A tryptophan marked one side of the binding site on the target, an HD domain-containing protein from Psychrobacter. Beside its broad ring ran a helical surface rich in leucine, bordered by acidic side chains. The design set against it was a minibinder of 85 residues. All structures and binding outcomes here came from computation, not experiment.

Target sequence: MQRERGNGISDLSEVWEAQETGSSKESQLLRVVDRLLPFLLNLNTNGKTWIELGVTRSQVAGAHAFIKDSFPPIHDWLSHNIEYATQQGWLIDA

Starting binder sequence: MSEKEEIKELLLRFRNGEFKSVSDPINVFKKFLKDLKSPAAIFSFFDIIYDVVDDLKGEVSISTARRIFYKLLKFYIEQFEEESD

Co-folded model of the target and the binder:
């Protein structure tokens, strides 16, 4: 039953064990990476999903607003790329 | 060895490798970044995450640094697989 420490789920086991606090700086950074990789995928695919679903820049900014206080440099990177994606027409300017 | 095969080796190193300090996975990822030829968005994201992990190395564990860099490498190699289809 304790195979969570095995190779197949080691990432989850490490996060689960380290994340009993849930609010540590490293827990927050893992969460930010997990949330921004889908954003990066959309950038790398010229906004395919954003265009298909009619996503607005406000929706993306709102979904990631939590990053600003914890990791200002990452939030700055996000803000610049939201602007870029909007200028490309991948995000609706609303 | 191809770039894809080199990246797969790094992926396994972060997944399975034993590191003695948090600086070790940071330095390994830094070397990867120096040679990375990727779209500007991918490079800039990896670079800012690298900078934040490096700035927080007193607060970030070895296992967390490994996991973050594993996630970035896994994302990157998945882009190769989608491209080559």
């Amino acid at each position: 039953m304790q195979r969570e420490r095995g190779n197949g789920i080691s990432d989850l086991s490490e996060v689960w064990e380290a994340q009993e606090t849930g609010s540590s700086k490293e827990s927050q950074l893992l969460r930010v990476v997990d949330r921004l990789l889908p954003f990066l995928l959309n950038l790398n695919t010229n906004g395919k999903t954003w265009i298909e679903l009619g996503v607005t820049r406000s929706q993306v900014a709102g979904a990631h607003a939590f990053i600003k206080d914890s990791f200002p440099p990452i939030h700055d990177w996000l803000s610049h790329n939201i602007e870029y994606a909007t200028q490309q027409g991948w995000l609706i300017d609303a | 060895m191809s770039e894809k095969e080199e990246i797969k080796e790094l992926l396994l190193r972060f997944r399975n490798g034993e590191f003695k300090s948090v600086s070790d996975p940071i330095n390994v990822f830094k070397k990867f970044l120096k040679d990375l030829k990727s779209p500007a968005a991918i490079f800039s994201f990896f670079d800012i995450i690298y900078d934040v992990v490096d700035d927080l190395k007193g607060e970030v564990s070895i296992s967390t640094a490994r996991r973050i860099f594993y996630k970035l490498l896994k994302f990157y190699i998945e882009q190769f697989e989608e491209e080559s289809d």

The binder initially docked through its third and fourth helices. On helix 3, S44 hydrogen-bonded to that tryptophan, target W77, while F45, I48, I49 and V52 covered the nonpolar surface nearby. Helix 4 ran from a hydrogen bond with target E26, past a salt bridge with target D34, to a hydrogen bond with target N44. Each round made one or more replacements in the template, the best binder so far, and was compared with it.

In round 1, F75L on its own appeared to disfavor binding strongly. On helix 4, the phenylalanine had spanned target L37, L40 and L41, whereas leucine reached only L40. Binder I68 picked up target V33, but K71 lost that residue, and Q79 lost its hydrogen bond to target N44. Leucine kept the nonpolar character, so the likely problem was size and shape: a broad ring can cover several leucines at once.

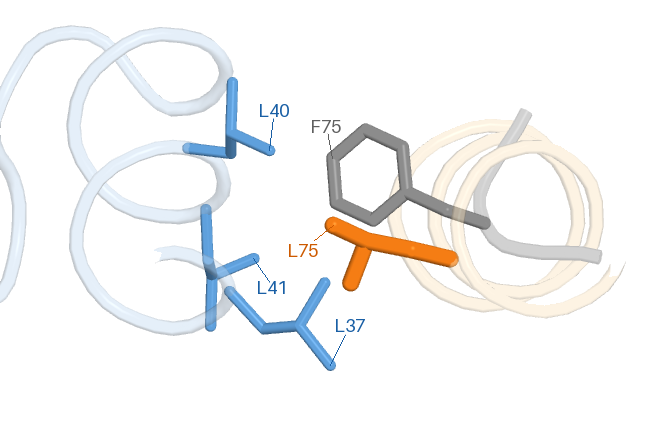
F75L beside target L37, L40 and L41, with the old side chain gray, the new one orange and target residues blue. Throughout, dashed lines are the polar contacts of just the one model drawn; the discussion ignores those that don't recur across predictions.

Round 2 compared I68F with the template, and its predicted binding was much worse. The isoleucine, also on helix 4, had rested against target L29 and L30. The variant could not be placed reliably on the target, so its contacts were unknown. Plausibly, a rigid ring was too bulky for a space that suited a branched aliphatic side chain.

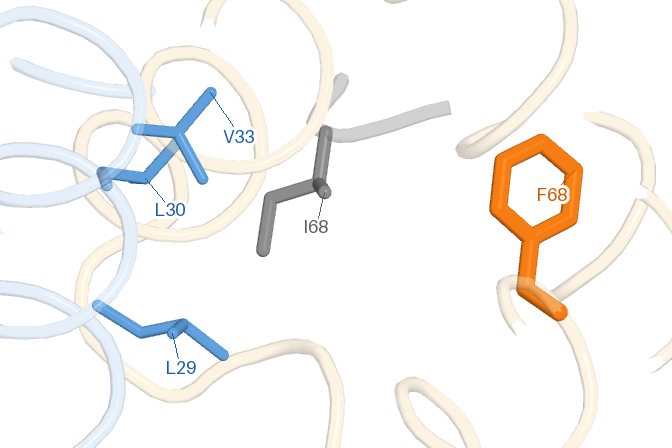
I68F near target L29, L30 and V33, with the variant laid onto the earlier pose.

For round 3, the model suggested that S61R+S63R+F75I left affinity far lower than before. Binder S61, in the loop before helix 4, had hydrogen-bonded to target E26, and arginine there found no lasting partner. The binder shifted, and its R63 and R67 formed salt bridges with that glutamate. I75 held target L37 and L41 but missed L40, and the binder's A41, I49 and T64 each lost a packing contact. The new charge pairs apparently could not offset these losses, though no single replacement could be blamed.

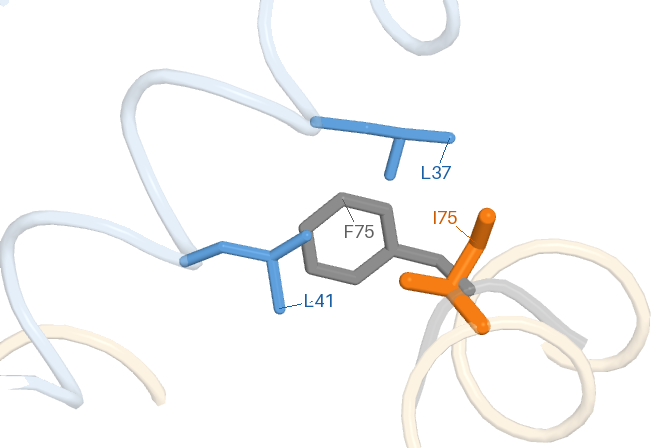
F75I beside target L37 and L41, with the old binder laid onto the new pose.

F43E alone, in round 4, appeared to disfavor binding. Neither side chain at this helix 3 position made a stable contact with the target. Elsewhere, binder K71 moved its packing from target V33 to D34. Extra negative charge may have been unwelcome near an acidic surface, or the ring may have supported the binder's own fold, but the contacts did not settle the matter.

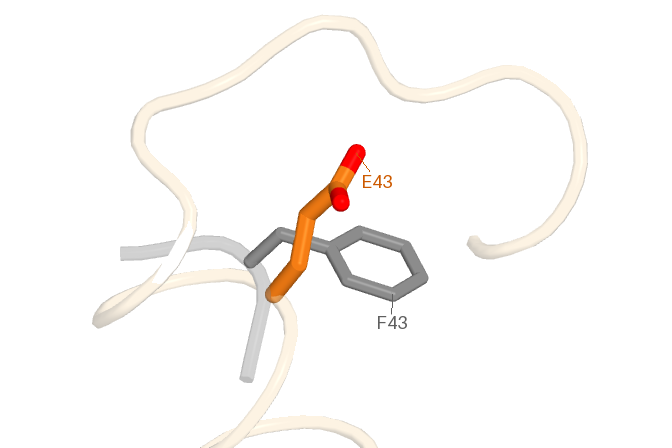
F43E, with no target residue close enough to be drawn.

Round 5 set K4I+I48V+S63K against the template, and its modelled binding was judged better. On helix 3, V48 kept the isoleucine's contacts with target P73, I74 and W77 despite being one carbon smaller. Position 4 on helix 1 and position 63 on helix 4 had no persistent target contact before or after, while binder L56 gained one with target F71. A lysine near acidic residues might have helped, but the three effects could not be separated. All three replacements entered the template.

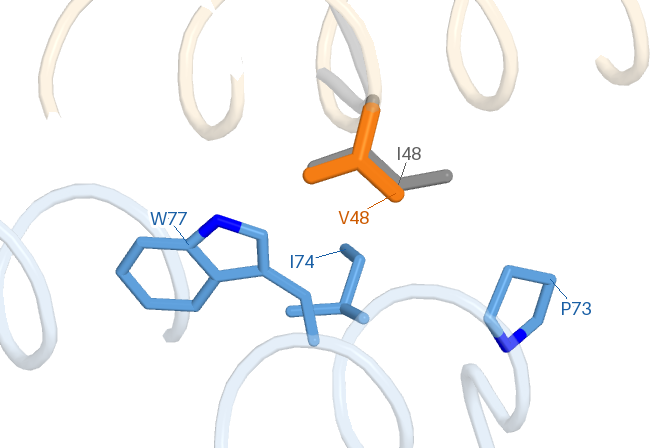
I48V against target P73, I74 and W77.

In round 6, the model suggested that E82A raised affinity above that of the new template. Neither residue, near the end of helix 4, engaged the target directly. Farther back along that helix, however, R67 and Y70 began to pack against W16 in a target loop. Alanine favors helices, and removing a glutamate could ease repulsion from an acidic partner, so the benefit was presumably indirect. E82A was carried forward.

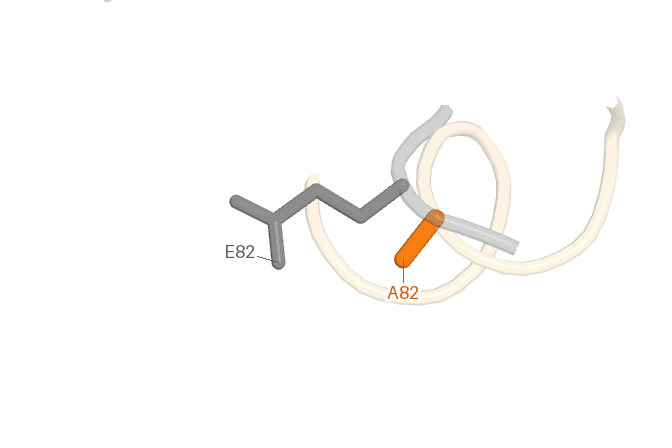
E82A, with the old binder laid onto the new pose and no target residue near enough to draw.

Taken by itself, M1P in round 7 appeared to disfavor binding heavily. The binder's first residue had no lasting target contact as methionine or as proline. The only loss at the interface was the packing of binder K71 on target V33, which hardly explained so large a change.

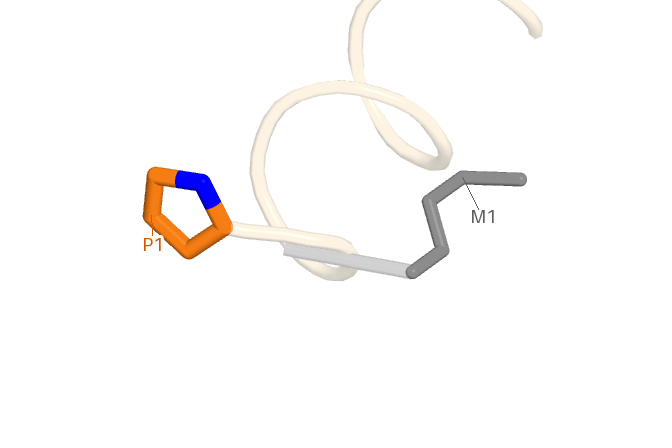
M1P, with the old binder laid onto the new pose and no target residue within drawing range.

When F43D+K71R+Q79V was compared with the template in round 8, its predicted binding was far worse. Binder K71 had done two jobs, pairing its charge with target D34 and laying its carbon chain against V33 and D34. Arginine kept only the salt bridge. V79, whose side chain cannot hydrogen-bond, merely grazed target N44, and binder Y70 lost target W16. D43 made no stable contact, but put an acid where one had already fared poorly. Any of the three could have contributed.

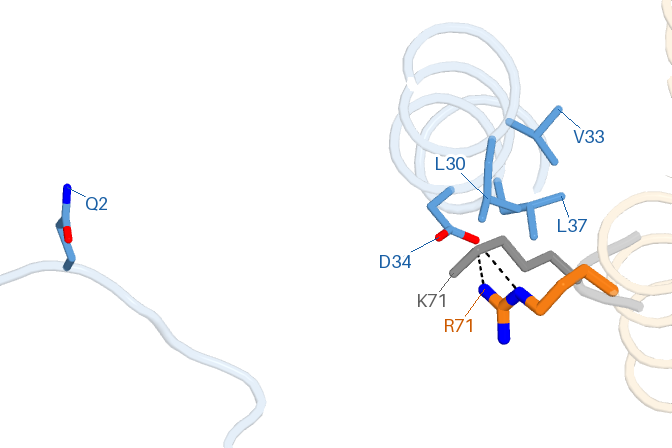
K71R among target residues including L30, V33, D34 and L37.

For round 9, the model suggested that R67I left affinity about where it was. On helix 4, the arginine had packed against target W16 and L30, and isoleucine retained only L30. Neither the positive charge nor this particular contact with the tryptophan seemed essential, perhaps because a nonpolar side chain served well against the leucine. The template kept R67.

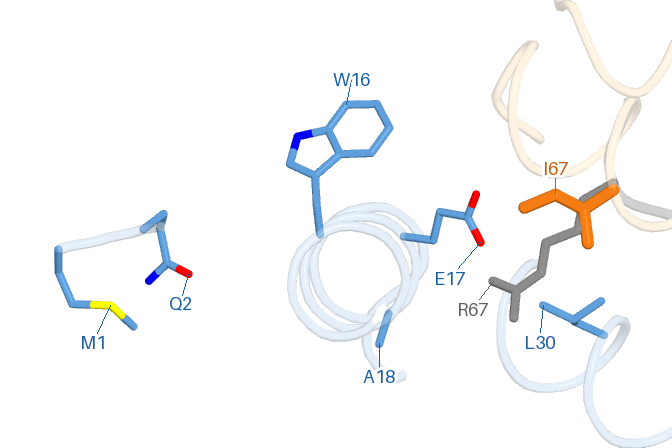
R67I near target residues including W16, E17, A18 and L30.

Taken together, R67L+L72I+F75L in round 10 appeared to disfavor binding greatly. L67 kept target L30 and lost W16, as isoleucine had. Binder position 72, which had brushed target V33 and L37, now brushed only V33. L75 reached target L40 and L41 but not L37. Binder I49 and K71 both lost target V33, although I68 gained it and V52 gained target P73. F75L was the likeliest cause, having been costly alone, but the other two were not cleared.

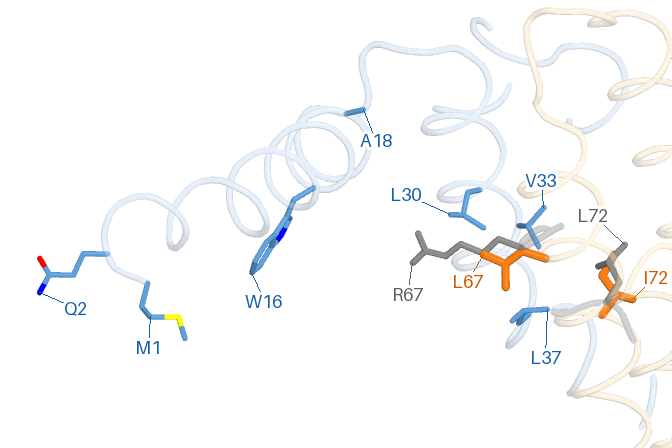
R67L and L72I near target residues including W16, L30, V33 and L37.

Round 11 measured up S44A+K63R+R67E against the template, and its computed binding was judged much worse. Alanine removed the hydroxyl that had bonded to target W77. In the current template, K63 had come to form salt bridges with target E17 and E20, and R63 held neither. E67 kept target L30 but lost W16, and brought negative charge toward an acidic loop. The binder shifted, and the backbone of its A41 took up a hydrogen bond to target W77, while its packing on target L43, L40 and, through I49, V33 suffered. These losses could not be assigned to one replacement.

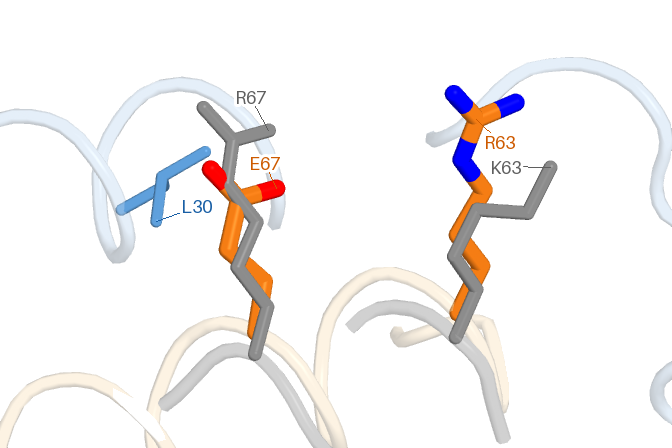
R67E and K63R with target L30, the old binder laid onto the new pose.

In round 12, the model suggested that F14W left affinity far below the template's. On helix 1, F14 had only skimmed target W16, and the larger ring made no lasting contact. Binder R67 and Y70 both lost target W16, and K71 lost target V33, although V60 gained target E26. The added bulk may have disturbed how helix 1 supported the binding face.

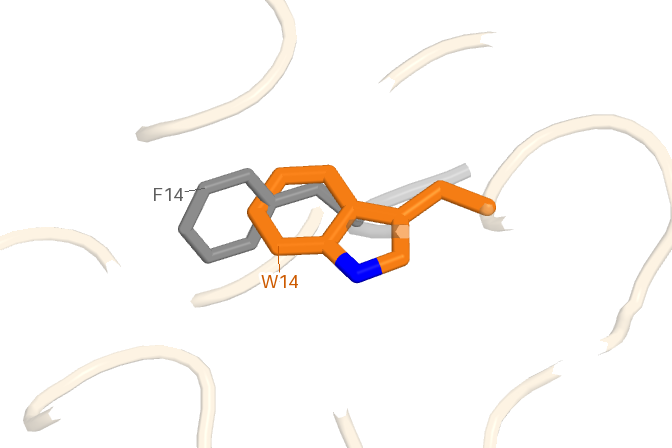
F14W, with no target residue close enough to appear.

On its own, F14G in round 13 appeared to disfavor binding sharply. Glycine lost the light touch on target W16, and binder R67 lost that residue too. The latter loss had been tolerated with R67I, so it was probably not the main cause. With both a larger and a smaller residue faring badly, a reasonable inference was that phenylalanine fitted the binder's own structure closely.

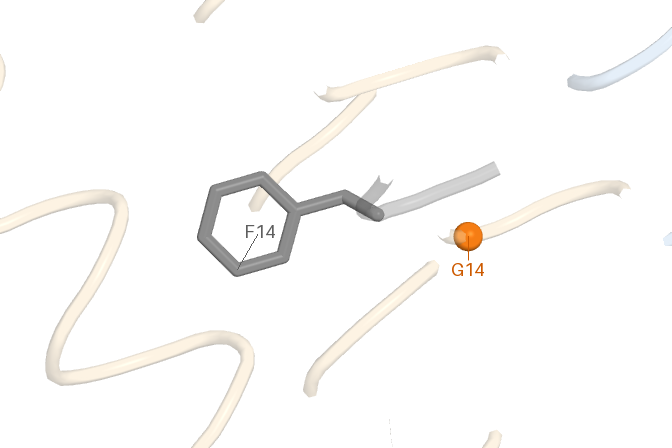
F14G, with no target residue near enough to be shown.

The L56I variant of round 14 was compared with the template, and its predicted binding was about equivalent. On helix 3, leucine had packed against target K25, whereas isoleucine lay loosely beside target K25, L29 and F71. Contact with target L30 was lost by binder T64 and gained by K71. This edge of the interface seemed to accept either shape, and the template kept L56.

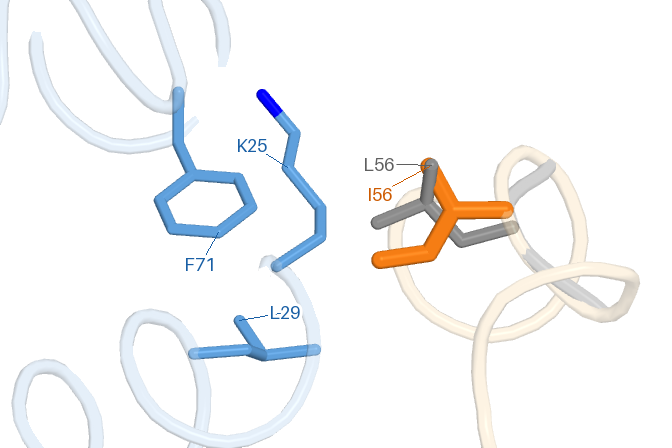
L56I beside target K25, L29 and F71.

For round 15, the model suggested that A41S+V53A+K63L left affinity much lower than before. Binder A41 had packed on target L43, while the more polar serine only grazed that residue and its neighbors. Position 53 stayed in marginal contact with target L29. Uncharged L63 could not keep the salt bridges to target E17 and E20. Binder V52, V60 and K71 each gained a contact, apparently too little to compensate, and the individual costs remained unknown.

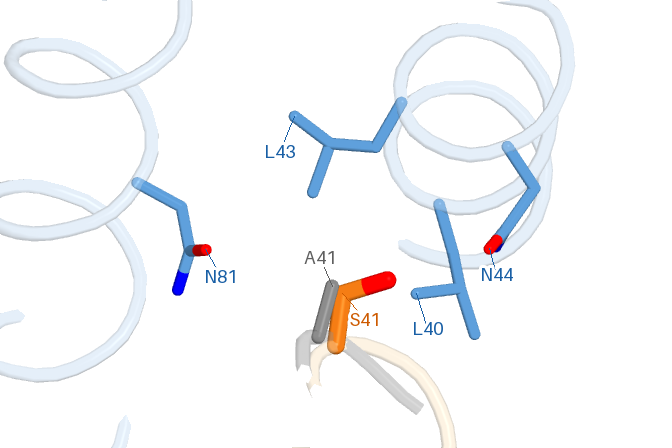
A41S near target L40, L43, N44 and N81.

Alone, R66Y in round 16 appeared to disfavor binding markedly. The helix 4 arginine had lightly touched target W16. Tyrosine made no stable contact, and binder Y70 lost its packing on that tryptophan. The new ring may have disturbed this arrangement, or the missing positive charge may have mattered near the acidic loop.

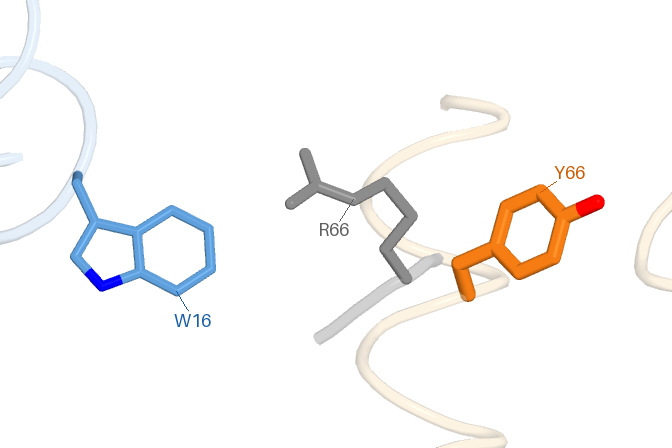
R66Y beside target W16.

The best design overall was the template from round 6, carrying K4I+I48V+S63K+E82A. It was predicted to bind better than the starting design, with a confidently modelled interface.

Final binder sequence: MSEIEEIKELLLRFRNGEFKSVSDPINVFKKFLKDLKSPAAIFSFFDVIYDVVDDLKGEVSIKTARRIFYKLLKFYIEQFEAESD

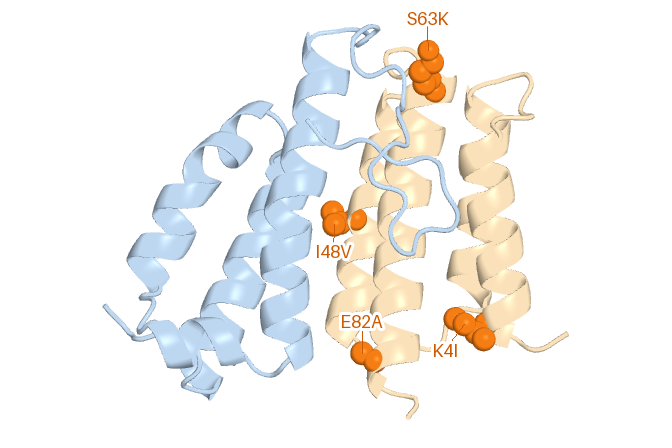
The final complex, with the target pale blue, the binder pale orange and side chains that differ from the start as orange spheres.

For this target, the predictions favored a well-fitted nonpolar center. Binder F45, V48, I49 and V52 covered the surface from target L29 to W77, although only position 48 among them was varied. The clearest preferences were a broad aromatic ring at binder position 75, across target L37, L40 and L41, and isoleucine rather than phenylalanine at 68, against target L29 and L30. Behind the interface, the predictions favored keeping binder F14 and R66, while positions 56 and 67 tolerated isoleucine.

Around that center, the favored design placed hydrogen-bonding side chains at binder positions 44, 61, 64 and 79, facing target W77, E26 and N44. It had lysines at 63, for target E17 and E20, and at 71, for target V33 and D34, along with a small nonpolar A41 by target L43 and Y70 on target W16. Evidence for these was weaker, coming from contacts and combined replacements. The predictions favored alanine over glutamate at binder position 82, and avoiding an acid at 43, proline at 1, a smaller side chain at 75, or a large change of size at 14.